# Shaping a minibinder against acyl carrier protein

The target was bacterial acyl carrier protein, a small, acidic protein that carries growing acyl chains during fatty acid synthesis.

Target sequence: MALFDEIKEVIVKELSVEADKVTPEAEFVKDLNADSLDVVELIMALEEKFGVNIPDEEANKIQKVGDVVAFIEAHK

Starting minibinder, 81 residues: PFEGLSDEEKKRIVRKEFVELVRERGRRHGYSEDEIEEFIDLLELIDYEILYQFYVRFKKRPGAGDFKRSLPLARAVVRLQ

A model of the two together, with the target as the first chain:
């Protein structure tokens, strides 16, 4: 399964959103109805699933799905 | 109901209620005093806007499984805010 699809499954599960709304351009807060706590919880779930540690400065810059995909690709 | 209260007063009330719930549920679900105190210490560090969101969710979900996830979530909130 492609990395994007794995990340998408986590997002759909954590945010309870429709899979077709999860695109690289989708913003967590604006497009996927996430609040700040939802984003923190999602980051925690992704760190656990992929065995990565997202540095605070990178985590604070995460706004859209593509940001997460790029980070995980670079650090896995 | 926070009508007429300063931001600092609102934060104190929410933190006090959250701490009481953490102690009550932590003991109910069999967590160690060390784990409970860590959670309480973390609550002191969380910004009010996020603390309120967390409190509302925590209060609404009293189960042992929800408590189990809440301590790591508090750690993550402190790290990332």
């Amino acid at each position: 399964m492609a990395l994007f699809d794995e990340i998408k499954e986590v997002i759909v599960k954590e945010l309870s959103v429709e899979a077709d709304k999860v695109t690289p351009e989708a913003e967590f807060v604006k497009d996927l109805n996430a609040d700040s706590l939802d984003v923190v919880e999602l980051i925690m779930a992704l760190e656990e699933k992929f065995g990565v540690n997202i540095p605070d400065e990178e985590a604070n810059k995460i706004q859209k799905v593509g940001d997460v995909v790029a980070f995980i690709e670079a650090h896995k | 109901p926070f009508e007429g209260l300063s931001d600092e007063e609102k934060k104190r009330i929410v933190r006090k209620e959250f701490v009481e719930l953490v102690r009550e549920r932590g003991r109910r679900h069999g967590y160690s005093e060390d784990e409970i105190e860590e959670f309480i210490d973390l609550l002191e560090l969380i910004d009010y806007e996020i603390l309120y969101q967390f409190y509302v969710r925590f209060k609404k979900r009293p189960g042992a499984g929800d408590f189990k996830r809440s301590l790591p979530l508090a750690r993550a909130v402190v790290r990332l805010q």

The site was a mostly helical stretch of the target from Asp35 to Asn60, where hydrophobic Leu37, Val40, Ile43 and Met44 lay among acidic Asp35, Asp38, Glu41, Glu47 and Asp56. The starting binder met it with Arg57 on helix 3 and Leu73, Arg79 and Leu80 on helix 4.

All structures and binding outcomes here were computed, and none was measured in an assay. Each mutant was built from, and compared with, the best design so far, called the parent.

## 1. P72D/R79H

On binder helix 4, Pro72 grazed target Met44, while Arg79 formed salt bridges with target Glu47 and Asp56 and hydrogen-bonded to the Ile54 backbone. Placed in the parent, the pair seemed inconsequential for predicted binding and was not kept.

Asp72 stayed peripheral, and His79 packed against and hydrogen-bonded to target Asp56. Elsewhere, binder Arg61 took over target Glu41 from Arg57, and binder Ile50 and Leu73 gained packing, which may have offset the lost salt bridges.

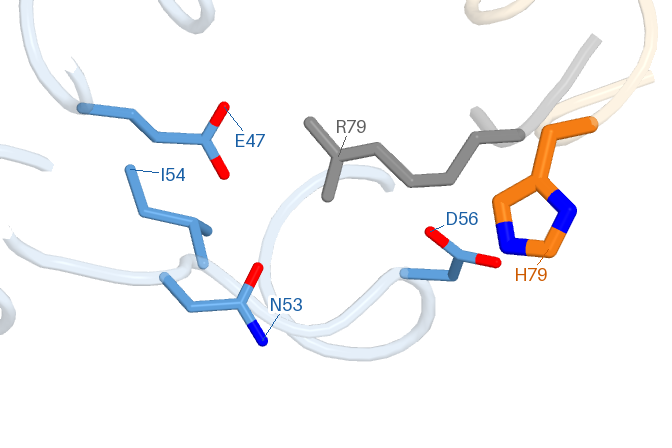
R79H beside target Glu47, Ile54 and Asp56, with the old side chain gray, the new one orange and target residues blue. Only one of the repeated predictions is pictured each time, with dashes for its possible hydrogen bonds; some don't hold up in repeat predictions, and the text doesn't count them.

## 2. F54Y/L80S

Binder Phe54, on helix 3, brushed target Leu37, and binder Leu80 rested on target Val40, Ile43 and Asp56. The predictions made F54Y/L80S a likely setback, so the parent stayed.

The mutant could not be placed reliably on the target. Serine was plausibly too small and polar to stand in for leucine, although Tyr54 may have contributed.

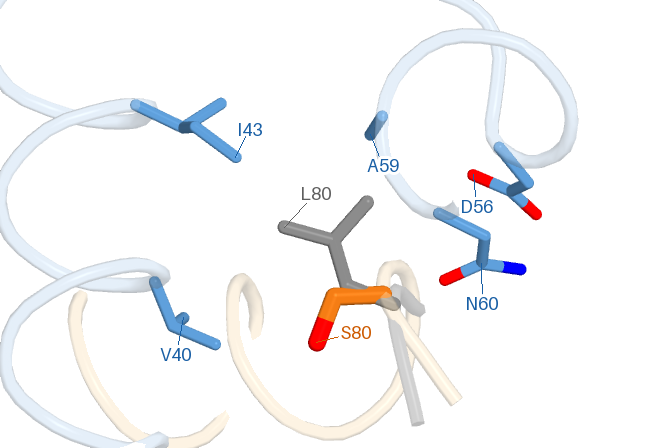
L80S laid onto the earlier design's pose, near target Val40, Ile43 and Asp56.

## 3. F54M/R79Q/L80K

This mutant changed binder Phe54 and Leu80 again, along with Arg79, the partner of target Glu47 and Asp56. Its modelled binding underperformed the parent's, and it was dropped.

No dependable pose emerged. Glutamine removed a charge near the target's acids, and lysine put one near its hydrophobic residues; either could have hurt.

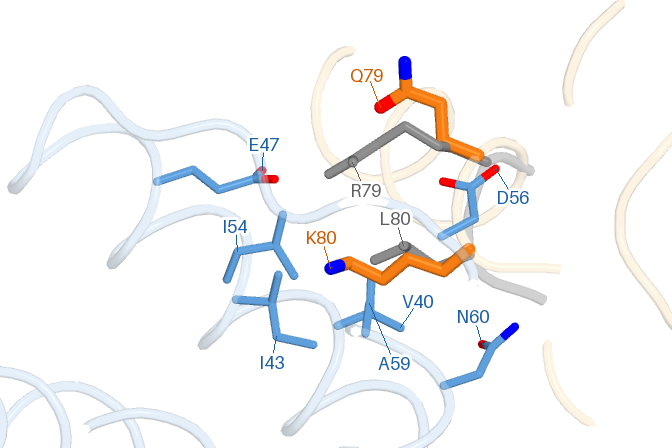
L80K and R79Q laid onto the earlier design's pose, near target Val40, Ile43, Glu47 and Asp56.

## 4. A76R

Ala76, on binder helix 4, scarcely reached target Val40 and Met44. In the parent, A76R seemed highly favorable to predicted binding, and the mutant became the new parent.

Arg76 lay against target Val40 and Met44, formed salt bridges with Glu47 and Asp56, and hydrogen-bonded to the Ile54 backbone. Binder Arg79 gave up target Glu47 and Ile54 but kept Asp56. Arginine probably suited this spot because its hydrocarbon stem could cover hydrophobic surface while its charged tip reached the acids beyond.

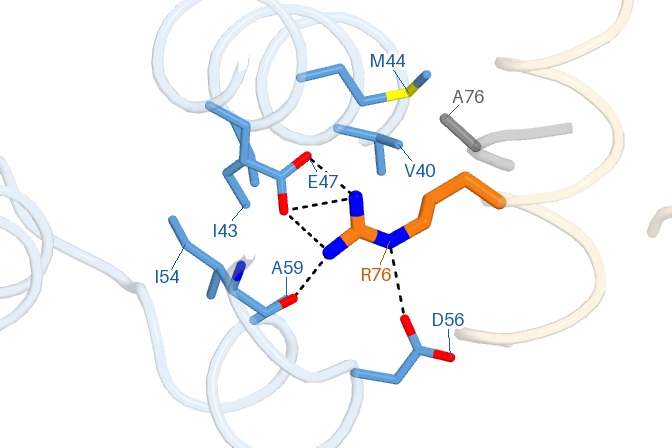
A76R among target Val40, Met44, Glu47, Ile54 and Asp56.

## 5. R57K/F67Y/L80M

Binder Arg57 paired with target Asp35, Asp38 and Glu41 and leaned on Leu37. On binder helix 4, Phe67 had no lasting contact, while Leu80 touched target Val40, Asp56 and Asn60. The combination was computed to be a likely improvement, and all three replacements were carried forward.

Lys57 retained target Asp35 and Asp38, binder Arg61 picked up target Glu41, and Tyr67 stayed off the interface. Met80 preserved leucine's contacts, including a backbone hydrogen bond to target Asn60, and added target Ala59. Its longer, flexible chain may have fitted better, but its share of the gain was not isolated.

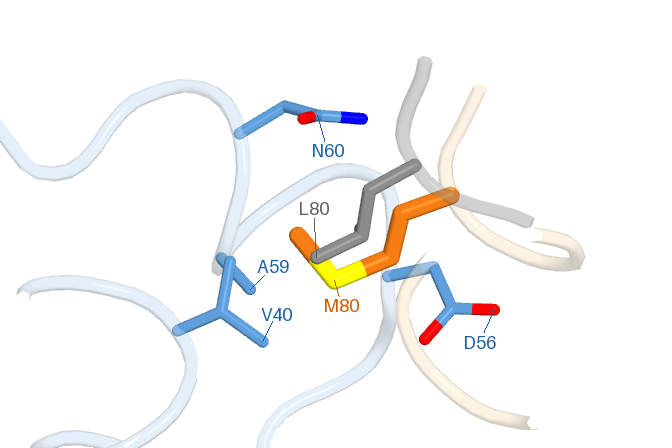
L80M against target Val40, Asp56, Ala59 and Asn60.

## 6. I50S/R79Y

Ile50, on binder helix 3, skimmed target Leu37, and binder Arg79 held a salt bridge with target Asp56. The mutant's predicted binding fell far below the parent's, and it was discarded.

Ser50 still skimmed target Leu37, Tyr79 hardly met target Asp56, and binder Gln53 lost its hydrogen bond to the target's Leu37 backbone. Losing that bond and the charge pair could explain the drop.

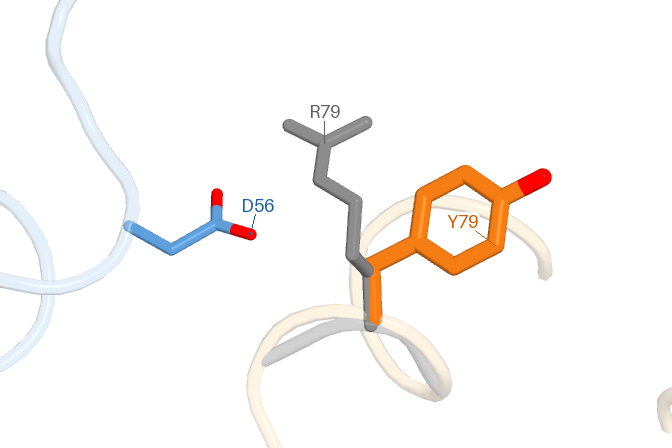
R79Y next to target Asp56.

## 7. K57R/R76A/M80L

Three binder positions reverted to their starting residues: Lys57, which paired with target Asp35 and Asp38; Arg76, which bridged target Glu47 and Asp56; and Met80, which reached target Ala59 and Asn60. In the parent, the reversions seemed strongly unfavorable to modelled binding and were not adopted.

Arg57 regained target Glu41 and Leu37, but Ala76 made no polar contacts and Leu80 covered only target Val40 and Asp56. Given mutant 4, removing Arg76 was probably the main cost.

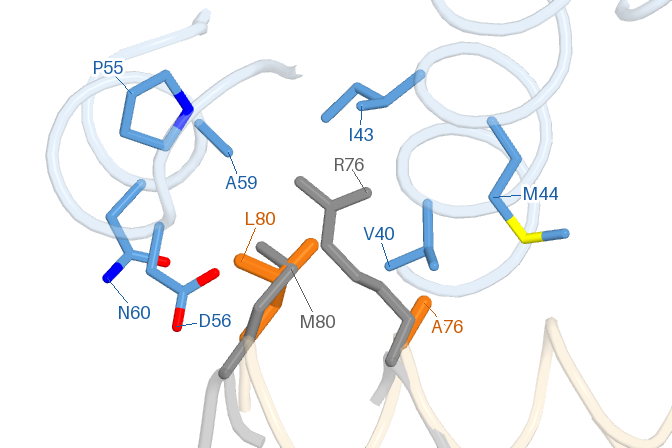
M80L and R76A near target Val40, Met44, Asp56, Ala59 and Asn60.

## 8. M80E

Binder Met80 nestled against target Val40, Asp56, Ala59 and Asn60. M80E was predicted to be a large setback, so methionine stayed.

No reliable bound arrangement was found. Glutamate would have put a negative charge against hydrophobic surface and beside target Asp56. Together with the serine and lysine mutants, this suggested that the position needed a nonpolar side chain.

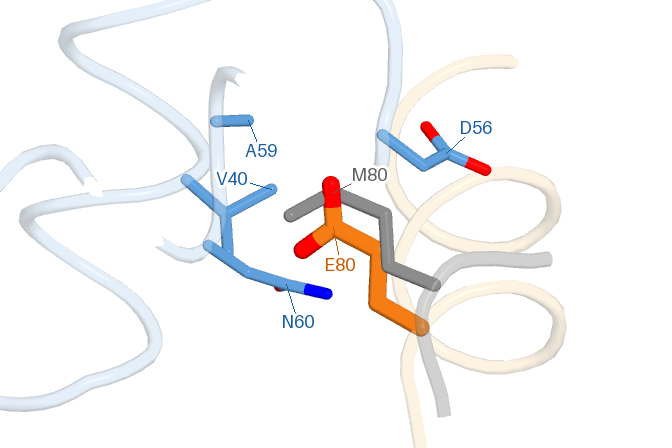
M80E with target Val40, Asp56, Ala59 and Asn60.

## 9. F54V/R79D

In this parent, binder Phe54 packed against target Leu37, and binder Arg79 paired with target Asp56. The mutant greatly underperformed the parent in computed binding and was set aside.

Val54 still met target Leu37, but Asp79 only grazed target Asp56. Binder Gln53 let go of target Asp35 and Leu37, and binder Leu73 of target Met44. Repulsion between the aspartates and a smaller side chain at position 54 were both plausible causes.

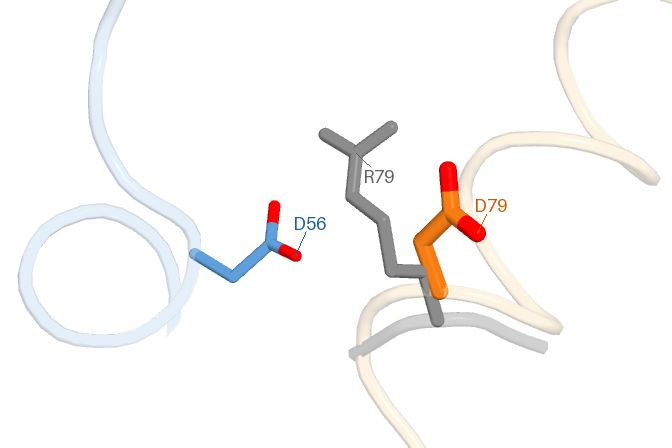
R79D beside target Asp56.

## 10. F54L/R76A/M80V

Binder Phe54 covered target Leu37, while binder Arg76 and Met80 both engaged target Val40 and Asp56, among others. Placed in the parent, the replacements seemed very unfavorable to predicted binding, and none was kept.

The mutant had no trustworthy pose. All three side chains had shrunk, probably sacrificing packing as well as the Arg76 salt bridges.

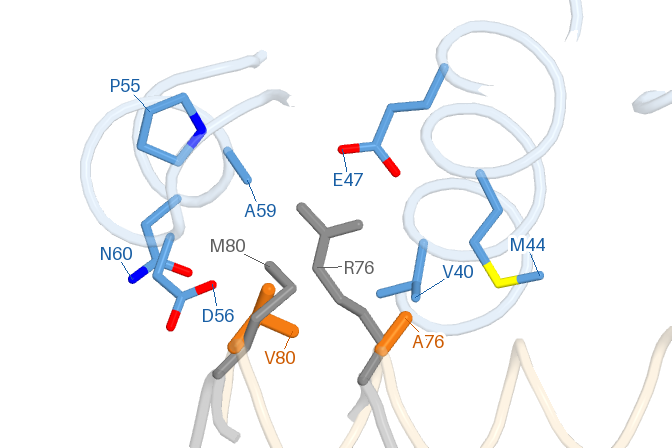
R76A and M80V near target Val40, Met44, Glu47, Asp56 and Asn60.

## 11. F54V/R69L/R76E

Binder Phe54 touched target Leu37. On binder helix 4, Arg69 paired with target Glu14 and Glu41, and Arg76 with target Glu47 and Asp56. As modelled, this set was likely a severe setback, and the parent remained.

Its placement on the target was uncertain. Glu76 would have faced the acids that arginine had attracted, making repulsion a reasonable explanation, though the other replacements may have added to it.

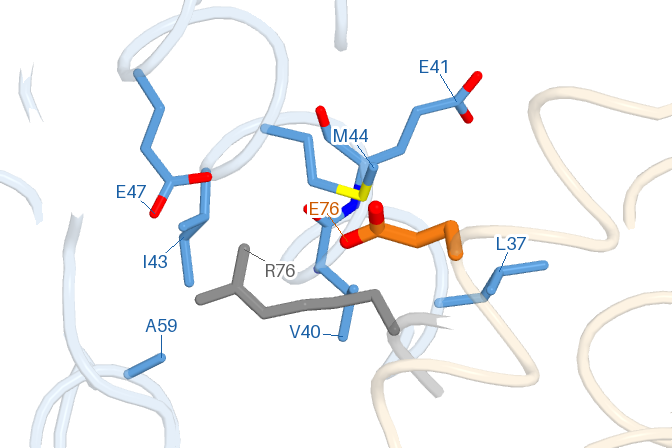
R76E laid onto the earlier design's pose, near target Val40, Ile43, Met44 and Glu47.

## 12. R76K

Binder Arg76 crossed target Val40 and Met44 to reach Glu47, Asp56 and the Ile54 backbone. The R76K mutant's predicted binding lagged far behind the parent's, so arginine was retained.

Lys76 kept the packing and the salt bridge to target Asp56 but missed Glu47 and Ile54. Positive charge alone was apparently insufficient: arginine's broad guanidinium group can donate hydrogen bonds to partners spaced more widely than lysine's compact amino group can span.

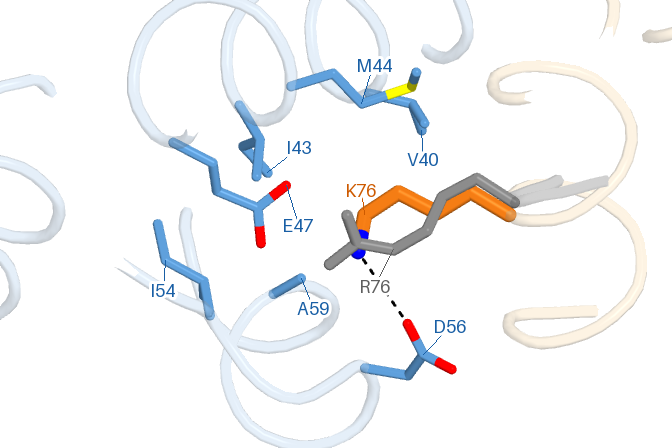
R76K among target Val40, Met44, Glu47, Ile54 and Asp56.

## 13. F54L

Binder Phe54 lay against target Leu37. On its own in the parent, F54L seemed unfavorable to computed binding and was left out.

Leu54 still packed there, and binder Lys57 also came to touch target Leu37, so the contacts did not explain the decline.

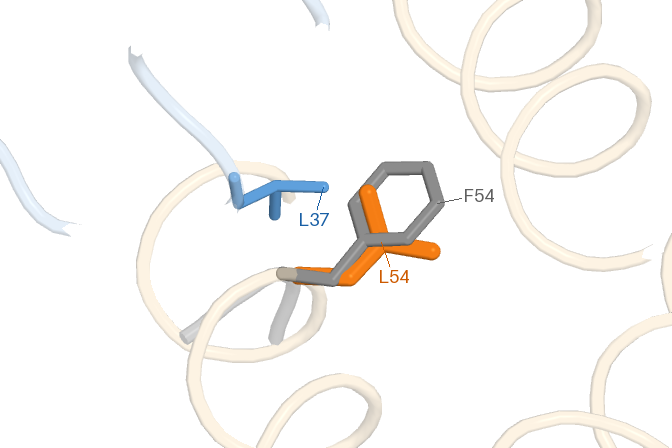
F54L against target Leu37.

## 14. R15L/P72N

Arg15, on binder helix 1, had no stable contact with the target, and binder Pro72 brushed target Met44. The predictions marked R15L/P72N as a likely improvement, and it became the parent.

Neither new residue gained a contact. Binder Gln53 added a hydrogen bond to target Ser36, and binder Lys57 settled on target Leu37, while binder Arg69 lost its salt bridges and Leu73 left target Met44. A shift in the binder's fold or seating may have helped, but the contacts gave no clear cause.

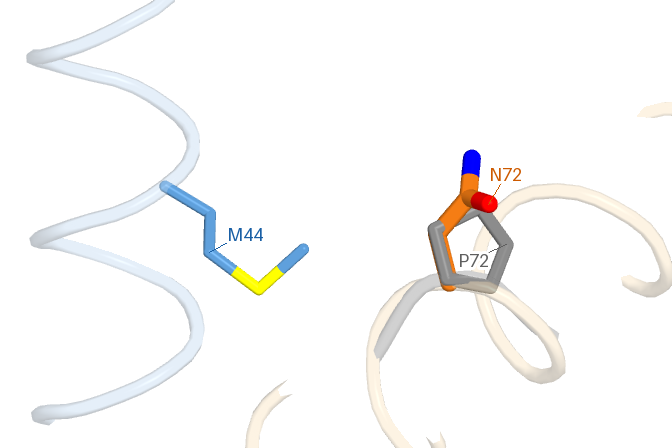
P72N near target Met44.

## 15. Y48W/F54L/K59L

Of these residues on binder helix 3, only Phe54 steadily touched the target, at Leu37. The mutant's modelled binding paralleled the parent's, and the parent was kept.

Leu54 maintained that packing, while Trp48 and Leu59 stayed off the interface. Binder Lys57 traded target Asp35 for Glu41, which binder Arg69 also reached. The earlier cost of F54L may have been offset by its companions or eased by the new parent.

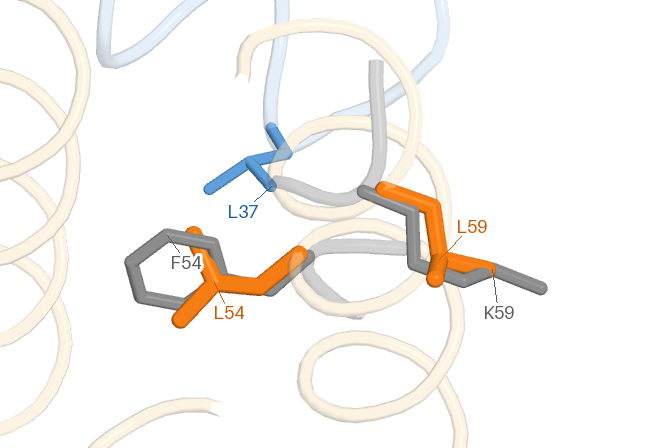
F54L and K59L with target Leu37.

## 16. R76A

Binder Arg76 still contacted target Val40, Met44, Glu47, Ile54 and Asp56. In this parent, R76A seemed sharply unfavorable to predicted binding and was rejected.

Ala76 kept only packing on target Met44. Binder Gln53 and Met80 also lost their hydrogen bonds to the target, although binder Arg69 and Leu73 recovered contacts. Arg76 therefore appeared to help seat the wider interface.

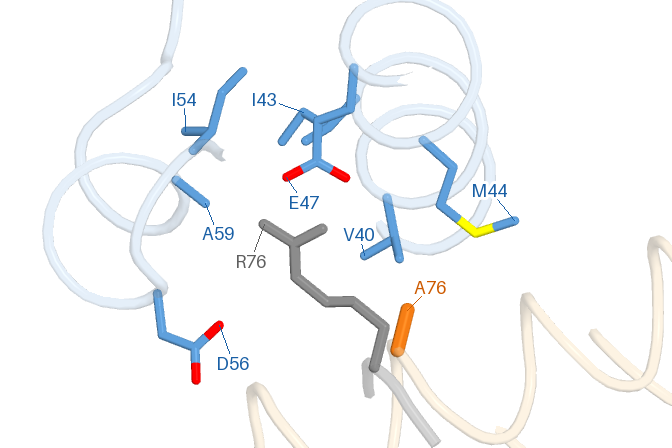
R76A among target Val40, Met44, Glu47, Ile54 and Asp56.

## 17. D41S

Asp41, on binder helix 2, made no persistent contact with the target. By prediction, D41S was likely a wash, and it was not carried forward.

Ser41 made none either, so the removed charge was presumably too remote to matter.

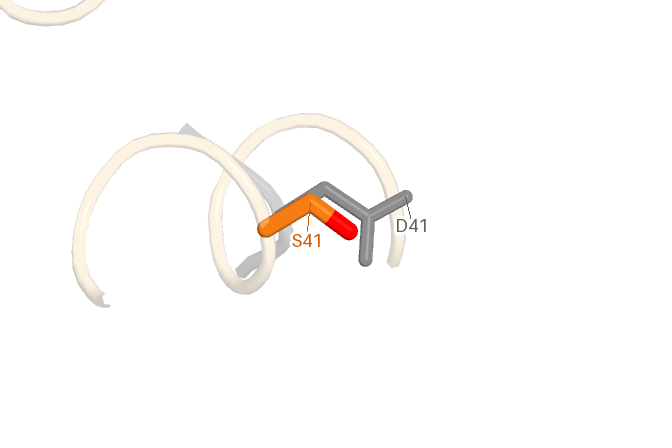
D41S, with no target residue close enough to be drawn.

## The best design

The best design was mutant 14, which carried R15L/R57K/F67Y/P72N/A76R/L80M and was predicted to bind far better than the start.

Final sequence: PFEGLSDEEKKRIVLKEFVELVRERGRRHGYSEDEIEEFIDLLELIDYEILYQFYVKFKKRPGAGDYKRSLNLARRVVRMQ

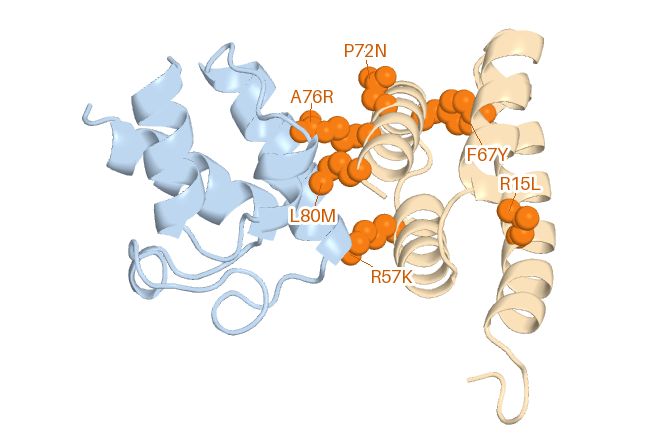
The final complex, with the target pale blue, the binder pale orange and side chains that differ from the start as orange spheres.

## What the target wanted from a binder

The predictions most clearly favored arginine at binder position 76, lying across target Val40 and Met44 and reaching Glu47, Asp56 and the Ile54 backbone. Nearby, they favored a sizeable nonpolar residue such as methionine at position 80. Arginine at 79, paired with target Asp56, also looked useful, although it was never replaced alone and a mutant with histidine there was tolerated before Arg76 arrived.

Around target Leu37, the favored design supplied hydrophobic packing from binder Leu73 and Phe54, with the preference for phenylalanine over leucine depending on context. Binder Gln53 hydrogen-bonded to target Ser36 and the Leu37 backbone, while positively charged binder Lys57 and Arg61 met target Asp35, Asp38 and Glu41.

The predictions argued against alanine or even lysine at binder position 76 and against glutamate at 80. Less directly, the combined mutants counted against acids at 76 or 79, tyrosine at 79, and small or polar residues at 80.